The target was a bacterial 4a-hydroxytetrahydrobiopterin dehydratase.

Target sequence: MEVIPIEQLENYLADMKHWFIEGSSITKNYVFPNFKDAISFVNKIADLAEKENHHPDIKIFNYRNVTISLSTHSAGGVTEKDINFAKSVDSLY

Starting nanobody, numbered sequentially along the chain: QVQLVESGGGLVQVGGSLRLSCVVSGSDFSNSIIGWYRQAPGKRREMVADIDDEGITYYAGSVKGRFTISRDNAKKTSYLQMNNVKPEDTGVYYCRLMYLSSYWGQGTQVTVSS

Predicted structure:
């Protein structure tokens, strides 16, 4: 499993609306109508993360905002596993 | 080379108004999310407002109803209108562009005085 070079990563992200590179991760911010909807989304991601054995960084802030950040720690950057996980997260939204 | 230049900062009295500008070059401004963040001394940088490529806005609770974010894609510029400012609004304000990567400006100081 290889870290995707920055140029190729940008090509992936061109088709992944509002995902962006931040440090050694890819990140997207989601906004919900209320806290319960934000929590419901996080719980769906938790189920996906356990199924895929791949766990994003998740931040809930300002009660209804959720930030998802993905990298493959063992590889030291963003891999295709992160790309595929990110696409699955978008499908849950 | 992506560059973000904030301007419009300065001294403003409590209850007053100030308009910040962020001019962007070297990126696809029209397809970006633009954010404004602020940092008071000794505190973490916090999100103030975002505006996406479709014009949908989001505000931190502490500024909702007082601040307005906007964008002008033709001028590649985002504005932050700050109304009814409070002492806790004091800090360095940063513009952030999010398109494929995340980019930051150097910041502009806002100081709210009594």
């Amino acid at each position: 499993m290889e870290v995707i070079p920055i140029e190729q990563l940008e090509n992936y992200l061109a088709d992944m609306k509002h995902w962006f590179i931040e440090g050694s991760s890819i990140t997207k911010n989601y906004v919900f109508p209320n806290f319960k909807d934000a929590i419901s989304f996080v719980n769906k991601i938790a189920d996906l993360a356990e199924k895929e054995n791949h766990h994003p960084d998740i931040k809930i802030f300002n009660y209804r905002n959720v930030t998802i950040s993905l990298s493959t720690h063992s590889a030291g950057g963003v891999t295709e596993k992160d790309i595929n996980f990110a696409k699955s997260v978008d499908s849950l939204y | 080379q992506v560059q973000l230049v904030e301007s419009g900062g300065g001294l403003v009295q409590v209850g007053g108004s100030l308009r910040l500008s962020c001019v962007v070059s070297g990126s696809d401004f029209s397809n970006s999310i633009i954010g404004w963040y602020r940092q008071a001394p000794g505190k973490r940088r916090e999100m103030v407002a975002d505006i996406d490529d479709e014009g949908i806005t989001y505000y931190a609770g502490s500024v909702k109803g007082r601040f307005t974010i906007s964008r002008d894609n033709a001028k590649k510029t985002s504005y932050l209108q700050m109304n009814n400012v409070k002492p806790e609004d004091t800090g360095v304000y940063y513009c952030r562009l999010m398109y494929l990567s995340s980019y930051w400006g150097q910041g502009t100081q806002v100081t709210v005085s009594s």

All structures here were computed, and every effect on binding is a prediction drawn from them, not a measurement.

## Step 1: binder position 33

The edit p.Ile33Leu was predicted to weaken binding. In CDR1, Ile33 had rested against target His18, whereas the leucine variant could not be placed reliably. The two side chains differ only in branching, so shape may have mattered.

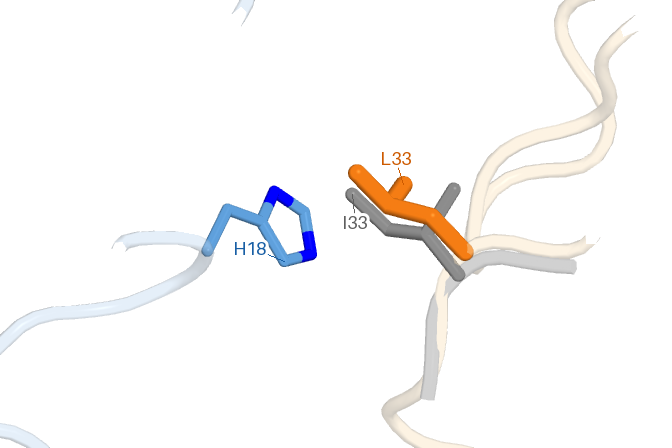
The p.Ile33Leu edit beside target His18, with the old side chain gray, the new one orange and target residues blue. Each close-up shows one of several predicted models, with close polar atoms joined by dashes; only those that persist from model to model count as bonds in the text.

## Step 2: binder positions 58 and 96

For p.Tyr58Thr/p.Arg96Gly, the computed verdict was a large loss. Tyr58 in CDR2 had contacted target Val31, Asn62, Arg64 and Asn65, hydrogen-bonding to both asparagines. Arg96 in CDR3 had lain against target Phe20 and formed a salt bridge with Glu22. The variant's position was uncertain, and neither edit could be blamed alone.

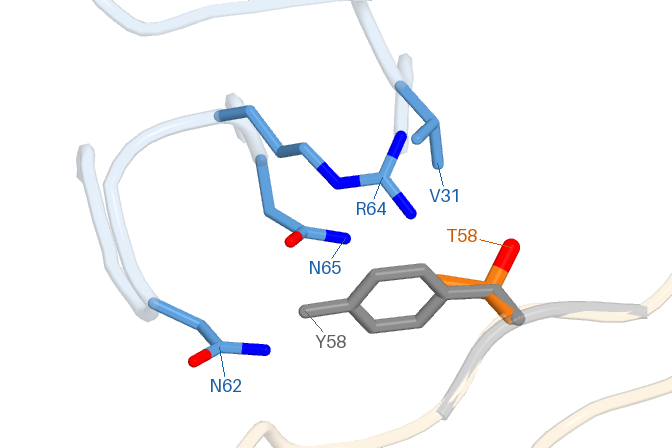
The p.Tyr58Thr edit, overlaid on the earlier pose, with target Val31, Asn62, Arg64 and Asn65.

## Step 3: binder position 100

The binder bearing p.Leu100Pro was predicted to fall far short of the best design so far. Leu100 in CDR3 had touched target Glu10 and Leu13 and shared a backbone hydrogen bond with Ile21. No dependable complex emerged. Proline lacks an amide hydrogen and restricts the backbone, which probably disrupted that pairing.

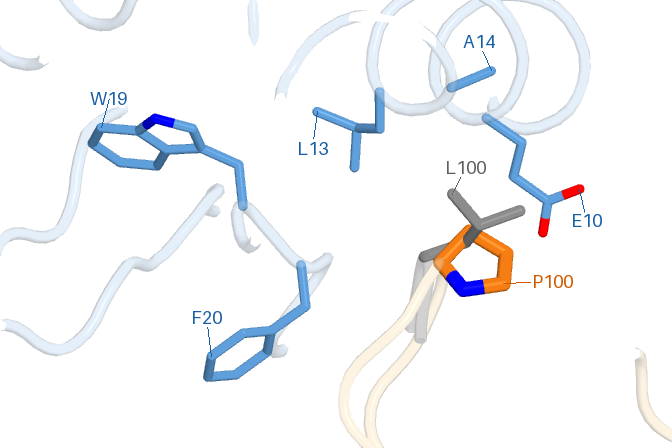
The p.Leu100Pro edit with target Glu10, Leu13, Ala14, Trp19 and Phe20.

## Step 4: binder positions 53 and 102

Modelled with the target, p.Asp53Glu/p.Ser102Tyr appeared a much weaker binder. Asp53 in CDR2 had formed a salt bridge with target Lys17 and a hydrogen bond with His18. Ser102 in CDR3 had met target Phe20 and paired with the Ile21 backbone. Either larger replacement might have caused crowding, but the pose was too uncertain to tell.

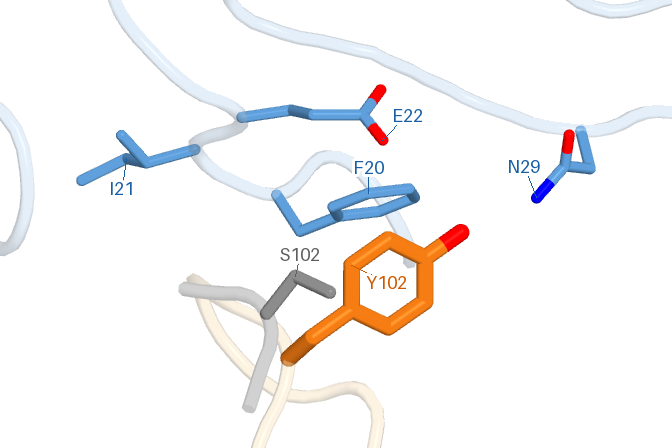
The p.Ser102Tyr edit with target Phe20, Ile21, Glu22 and Asn29.

## Step 5: binder position 101

Computationally, p.Ser101His bound far more favorably than the best design so far. Ser101 in CDR3 had only grazed target Glu10, Phe20 and Ile21. Histidine nestled against Ile6 and Ile21 and hydrogen-bonded to Glu10, its polar ring apparently suiting a hydrophobic patch bordered by an acid. The edit was kept.

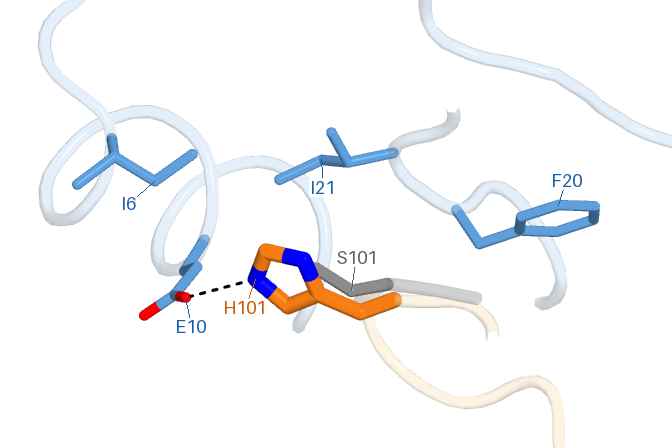
The p.Ser101His edit with target Ile6, Glu10, Phe20 and Ile21.

## Step 6: binder positions 33 and 58

Predicted binding by p.Ile33Pro/p.Tyr58Phe trailed the best design so far by a wide margin. Pro33 still touched target His18. Tyr58 had by now retained only its contact with target Val31, which phenylalanine preserved. The contacts therefore did not explain the loss.

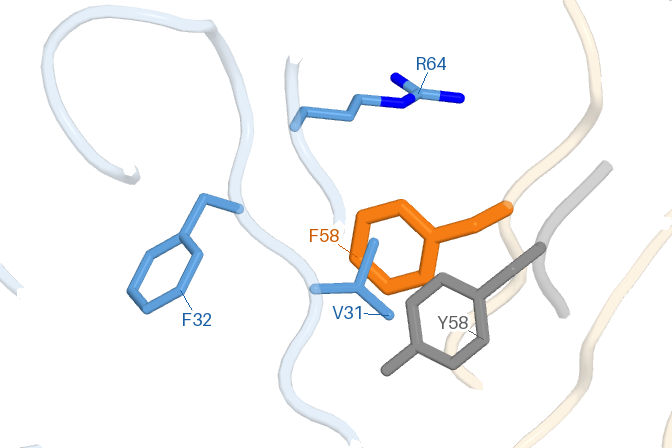
The p.Tyr58Phe edit with target Val31, Phe32 and Arg64.

## Step 7: binder positions 53 and 96

The pair p.Asp53Asn/p.Arg96Ser was predicted to harm binding greatly. It removed the charges behind two salt bridges, from Asp53 to target Lys17 and from Arg96 to target Glu22, and left no trustworthy pose. Either loss could have contributed.

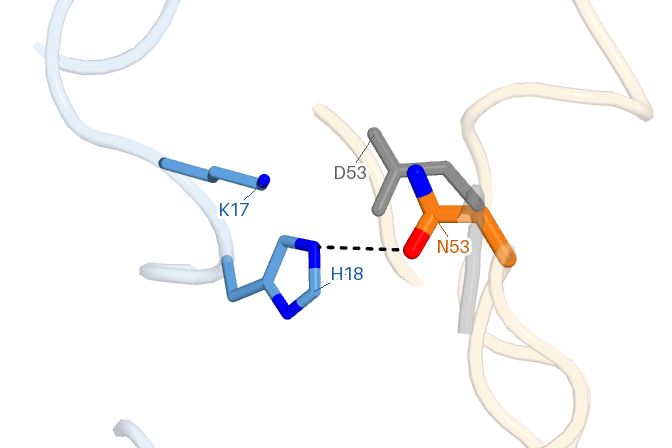
The p.Asp53Asn edit with target Lys17 and His18.

## Step 8: binder positions 31 and 58

For p.Asn31Lys/p.Tyr58Asp, the computed verdict was a gain. Binder position 31, in CDR1, made no lasting contact before or after. Asp58 exchanged tyrosine's contact with target Val31 for a salt bridge to Arg64 and a hydrogen bond to Asn65. These bonds offered a plausible explanation, although the edits were not tested separately. Both were carried forward.

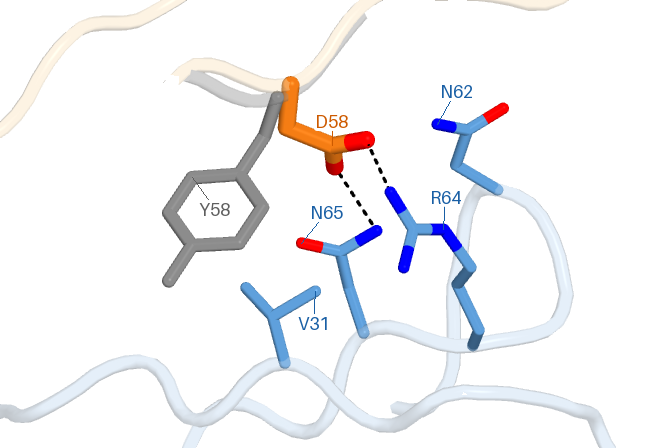
The p.Tyr58Asp edit with target Val31, Asn62, Arg64 and Asn65.

## Step 9: binder position 100

The binder bearing p.Leu100Phe greatly underperformed the best design so far in the predictions. Like leucine, phenylalanine touched target Leu13 and Ala14 and kept the backbone bond to Ile21. The contacts gave no explanation, though the ring may have fitted poorly against the helix.

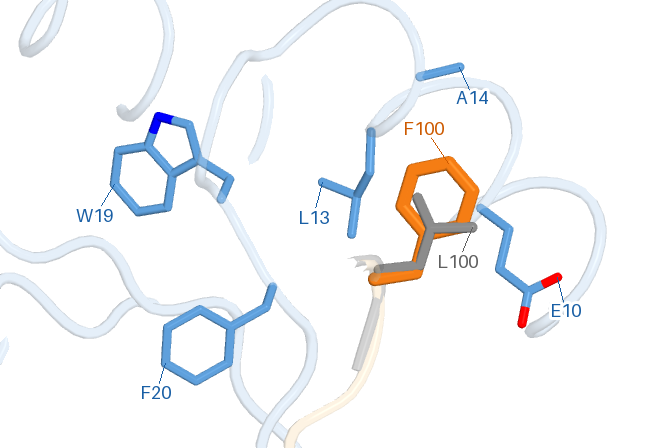
The p.Leu100Phe edit with target Glu10, Leu13, Ala14, Trp19 and Phe20.

## Step 10: binder position 102

In the modelled complex, p.Ser102Asn seemed a weaker binder. Ser102 had hydrogen-bonded to target Glu22 as well as to the Ile21 backbone. Asparagine lost both bonds and kept only the Phe20 contact, suggesting that a small side chain sat better beside this strand.

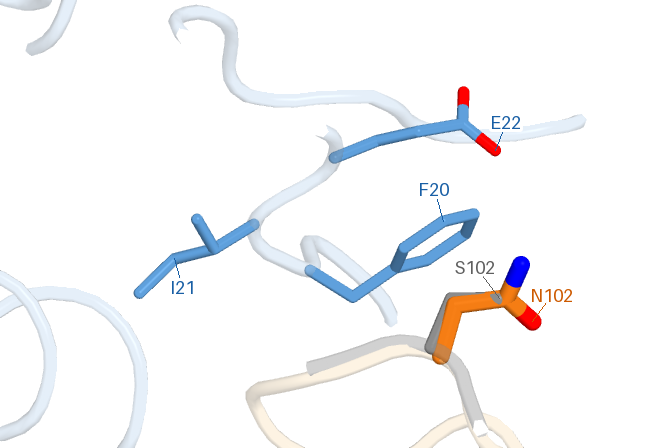
The p.Ser102Asn edit with target Phe20, Ile21 and Glu22.

## Step 11: binder position 96

Computationally, p.Arg96Trp bound far less favorably than the best design so far. The salt bridge to target Glu22 vanished, and tryptophan found no stable partner. Binder Asp52 and Met98 gained contact with target His18, but Tyr59, Leu100 and His101 lost their links to target Asn62, Ala14 and Ile6, respectively. The effect thus seemed to spread across the interface.

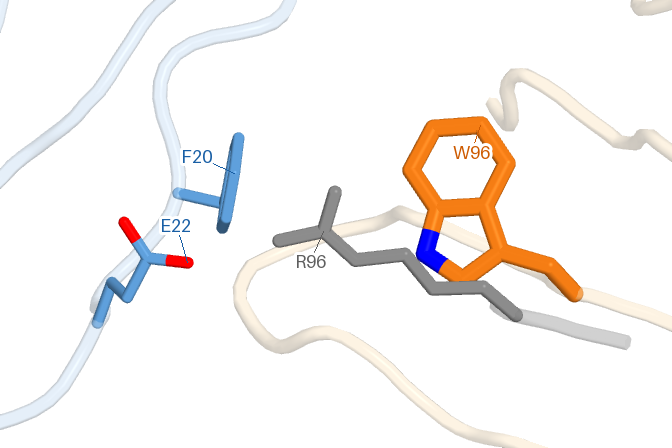
The p.Arg96Trp edit with target Phe20 and Glu22.

## Step 12: binder position 58

Predicted binding by p.Asp58Asn surpassed that of the best design so far. Asparagine gave up the salt bridge to target Arg64, kept the Asn65 hydrogen bond and added contact with Val31. Binder Met47 and Asp52 also reached target Asn62 and His18, respectively, although binder Lys64 approached the like-charged target Arg64. A neutral amide may have suited the hydrophobic valine better than a carboxylate. The edit was kept.

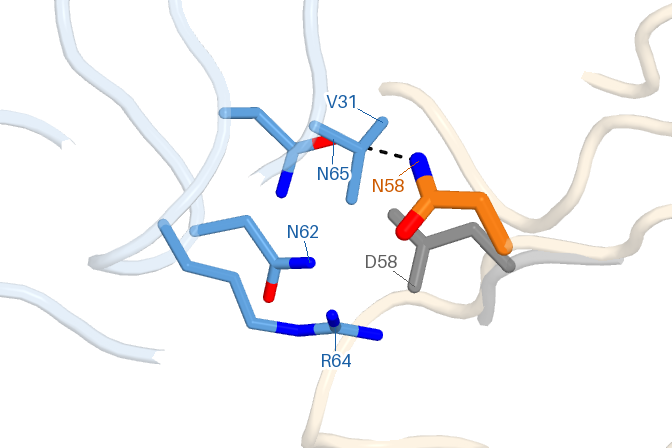
The p.Asp58Asn edit with target Val31, Asn62, Arg64 and Asn65.

## Step 13: binder positions 52 and 58

The pair p.Asp52Ser/p.Asn58Gln was predicted to be roughly neutral. Glutamine preserved the contacts with target Val31 and Asn65. Serine, in CDR2, lost aspartate's contact with target His18, while binder Lys64 no longer lay near target Arg64. These effects may have been minor or may have cancelled. Neither edit was retained.

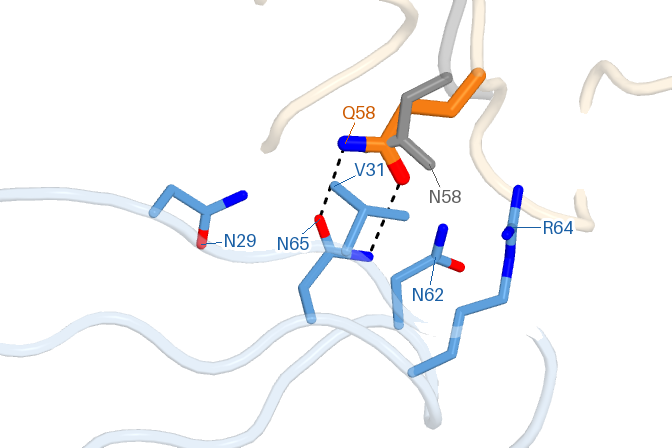
The p.Asn58Gln edit with target Asn29, Val31, Asn62, Arg64 and Asn65.

## Step 14: binder position 96

For p.Arg96Tyr, the computed verdict was a large loss. Tyrosine held neither target Phe20 nor Glu22. Binder Met47 also parted from target Phe61 and Asn62, and His101 lost its packing against target Glu10. A second aromatic residue thus seemed unable to replace the positive charge.

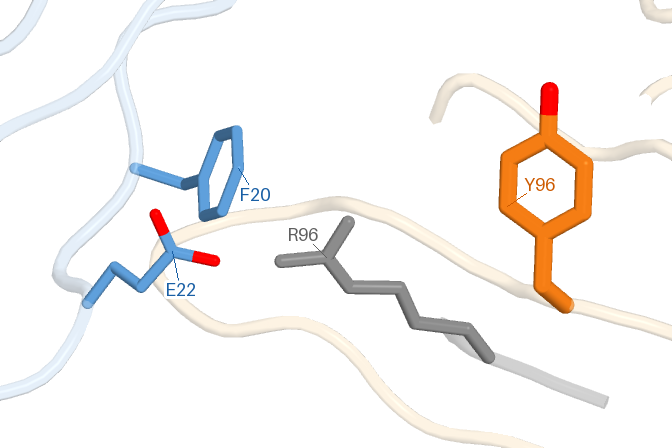
The p.Arg96Tyr edit with target Phe20 and Glu22.

## Step 15: binder position 98

The binder bearing p.Met98Asn was predicted to perform like the best design so far. This CDR3 position still touched target Phe20, though binder Arg96 lost its own Phe20 contact and Met47 left target Asn62. A hydrophobic side chain was apparently not essential here. Methionine stayed.

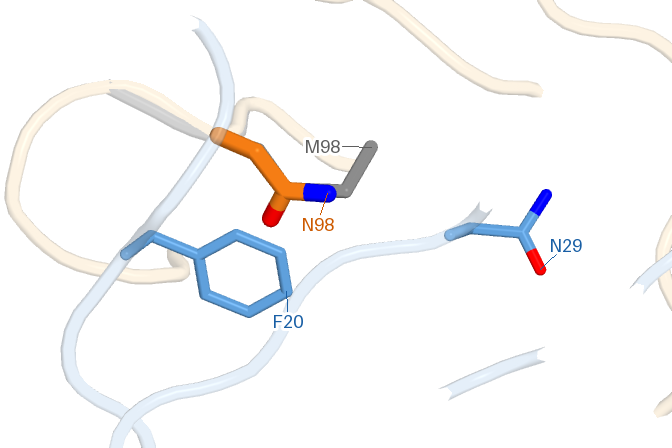
The p.Met98Asn edit with target Phe20 and Asn29.

## Step 16: binder position 101

Modelled with the target, p.His101Leu appeared a weaker binder. Leucine kept contact with target Ile21 but lost Ile6 and Glu10, including the hydrogen bond, and binder Met47 left target Asn62. Together with the serine result, this suggested that the site rewarded reach and polarity combined.

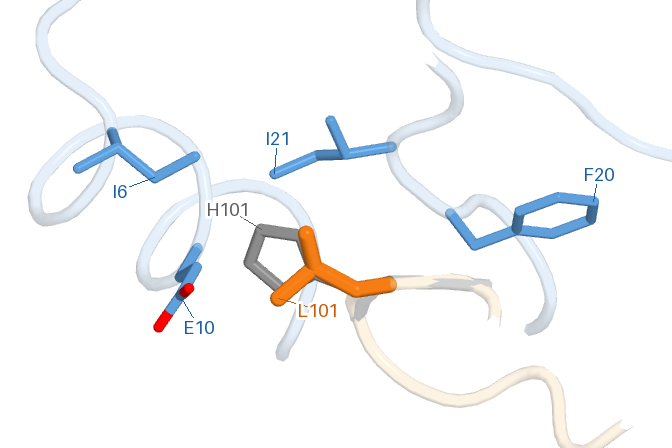
The p.His101Leu edit with target Ile6, Glu10, Phe20 and Ile21.

## Step 17: binder position 53

Computationally, p.Asp53Tyr bound less favorably than the best design so far. Tyrosine leaned on target His18 where aspartate had hydrogen-bonded to it. Binder Asp52 and His101 also lost packing against target His18 and Glu10, respectively. Added bulk seemed a poor exchange for the short polar link.

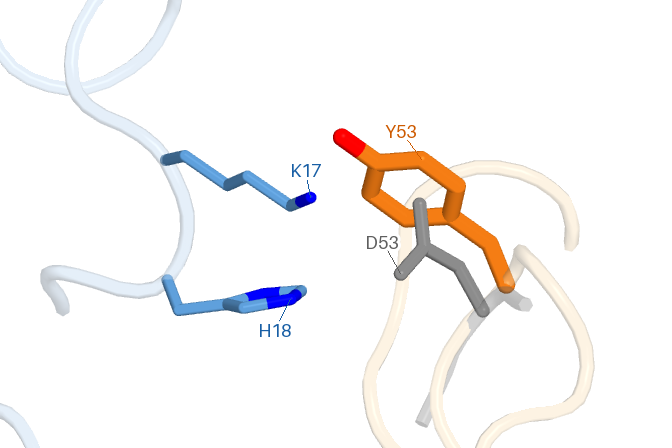
The p.Asp53Tyr edit with target Lys17 and His18.

## Step 18: binder position 96

Predicted binding by p.Arg96Met lagged far behind the best design so far. Although long and flexible like arginine, methionine engaged neither target Phe20 nor Glu22. Binder Met47 lost target Phe61 and Asn62, and Ser102 lost its backbone bond to target Ile21. Charge again seemed to be the missing ingredient.

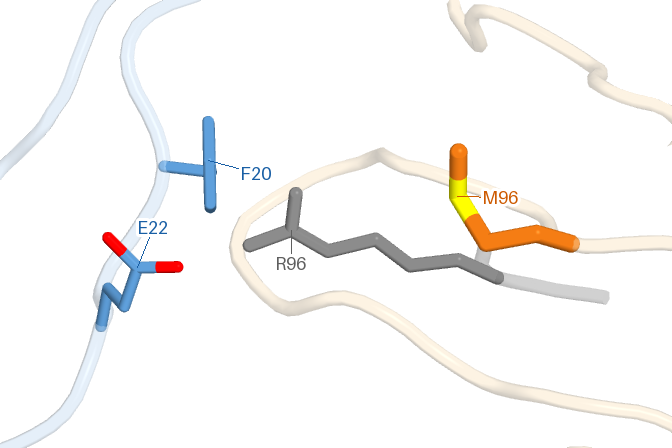
The p.Arg96Met edit with target Phe20 and Glu22.

## What the predictions favored

The best design overall came from step 12 and carried p.Asn31Lys/p.Tyr58Asn/p.Ser101His. Its interface was modelled with confidence, and it was predicted to bind far better than the starting nanobody.

Final sequence: QVQLVESGGGLVQVGGSLRLSCVVSGSDFSKSIIGWYRQAPGKRREMVADIDDEGITNYAGSVKGRFTISRDNAKKTSYLQMNNVKPEDTGVYYCRLMYLHSYWGQGTQVTVSS

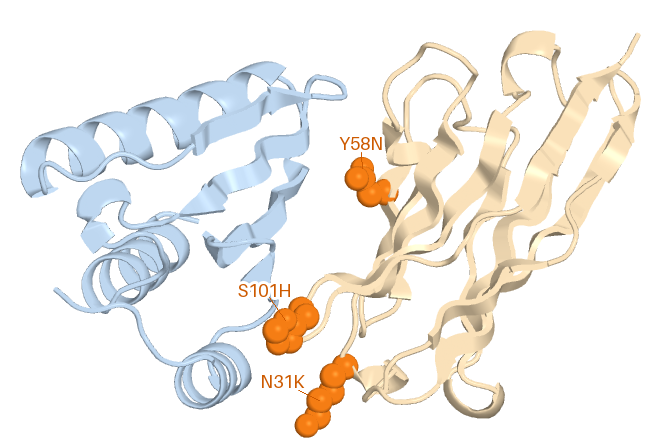
The final complex, with the target pale blue, the binder pale orange and side chains differing from the start as orange spheres.

The predictions favored a CDR3 laid along the target strand from Phe20 to Glu22. They called for arginine at binder position 96 opposite Glu22, leucine at 100 against Leu13 and Ala14, histidine at 101 spanning Ile6, Glu10 and Ile21, and a small serine at 102. Positions 100 and 102 also paired with the target's Ile21 backbone, while 98 accepted methionine or asparagine.

Around target His18, the models preferred binder Ile33 and Asp53, with Glu54 bridging to target Lys17. At binder position 58 they favored a neutral amide able to touch target Val31 and hydrogen-bond to Asn65, alongside backbone bonds from binder Tyr59 and Gly61 to target Asn62.

The edits to avoid, on these predictions, were uncharged residues at binder position 96, proline or phenylalanine at 100, leucine at 33 or 101, and larger side chains at 53 or 102.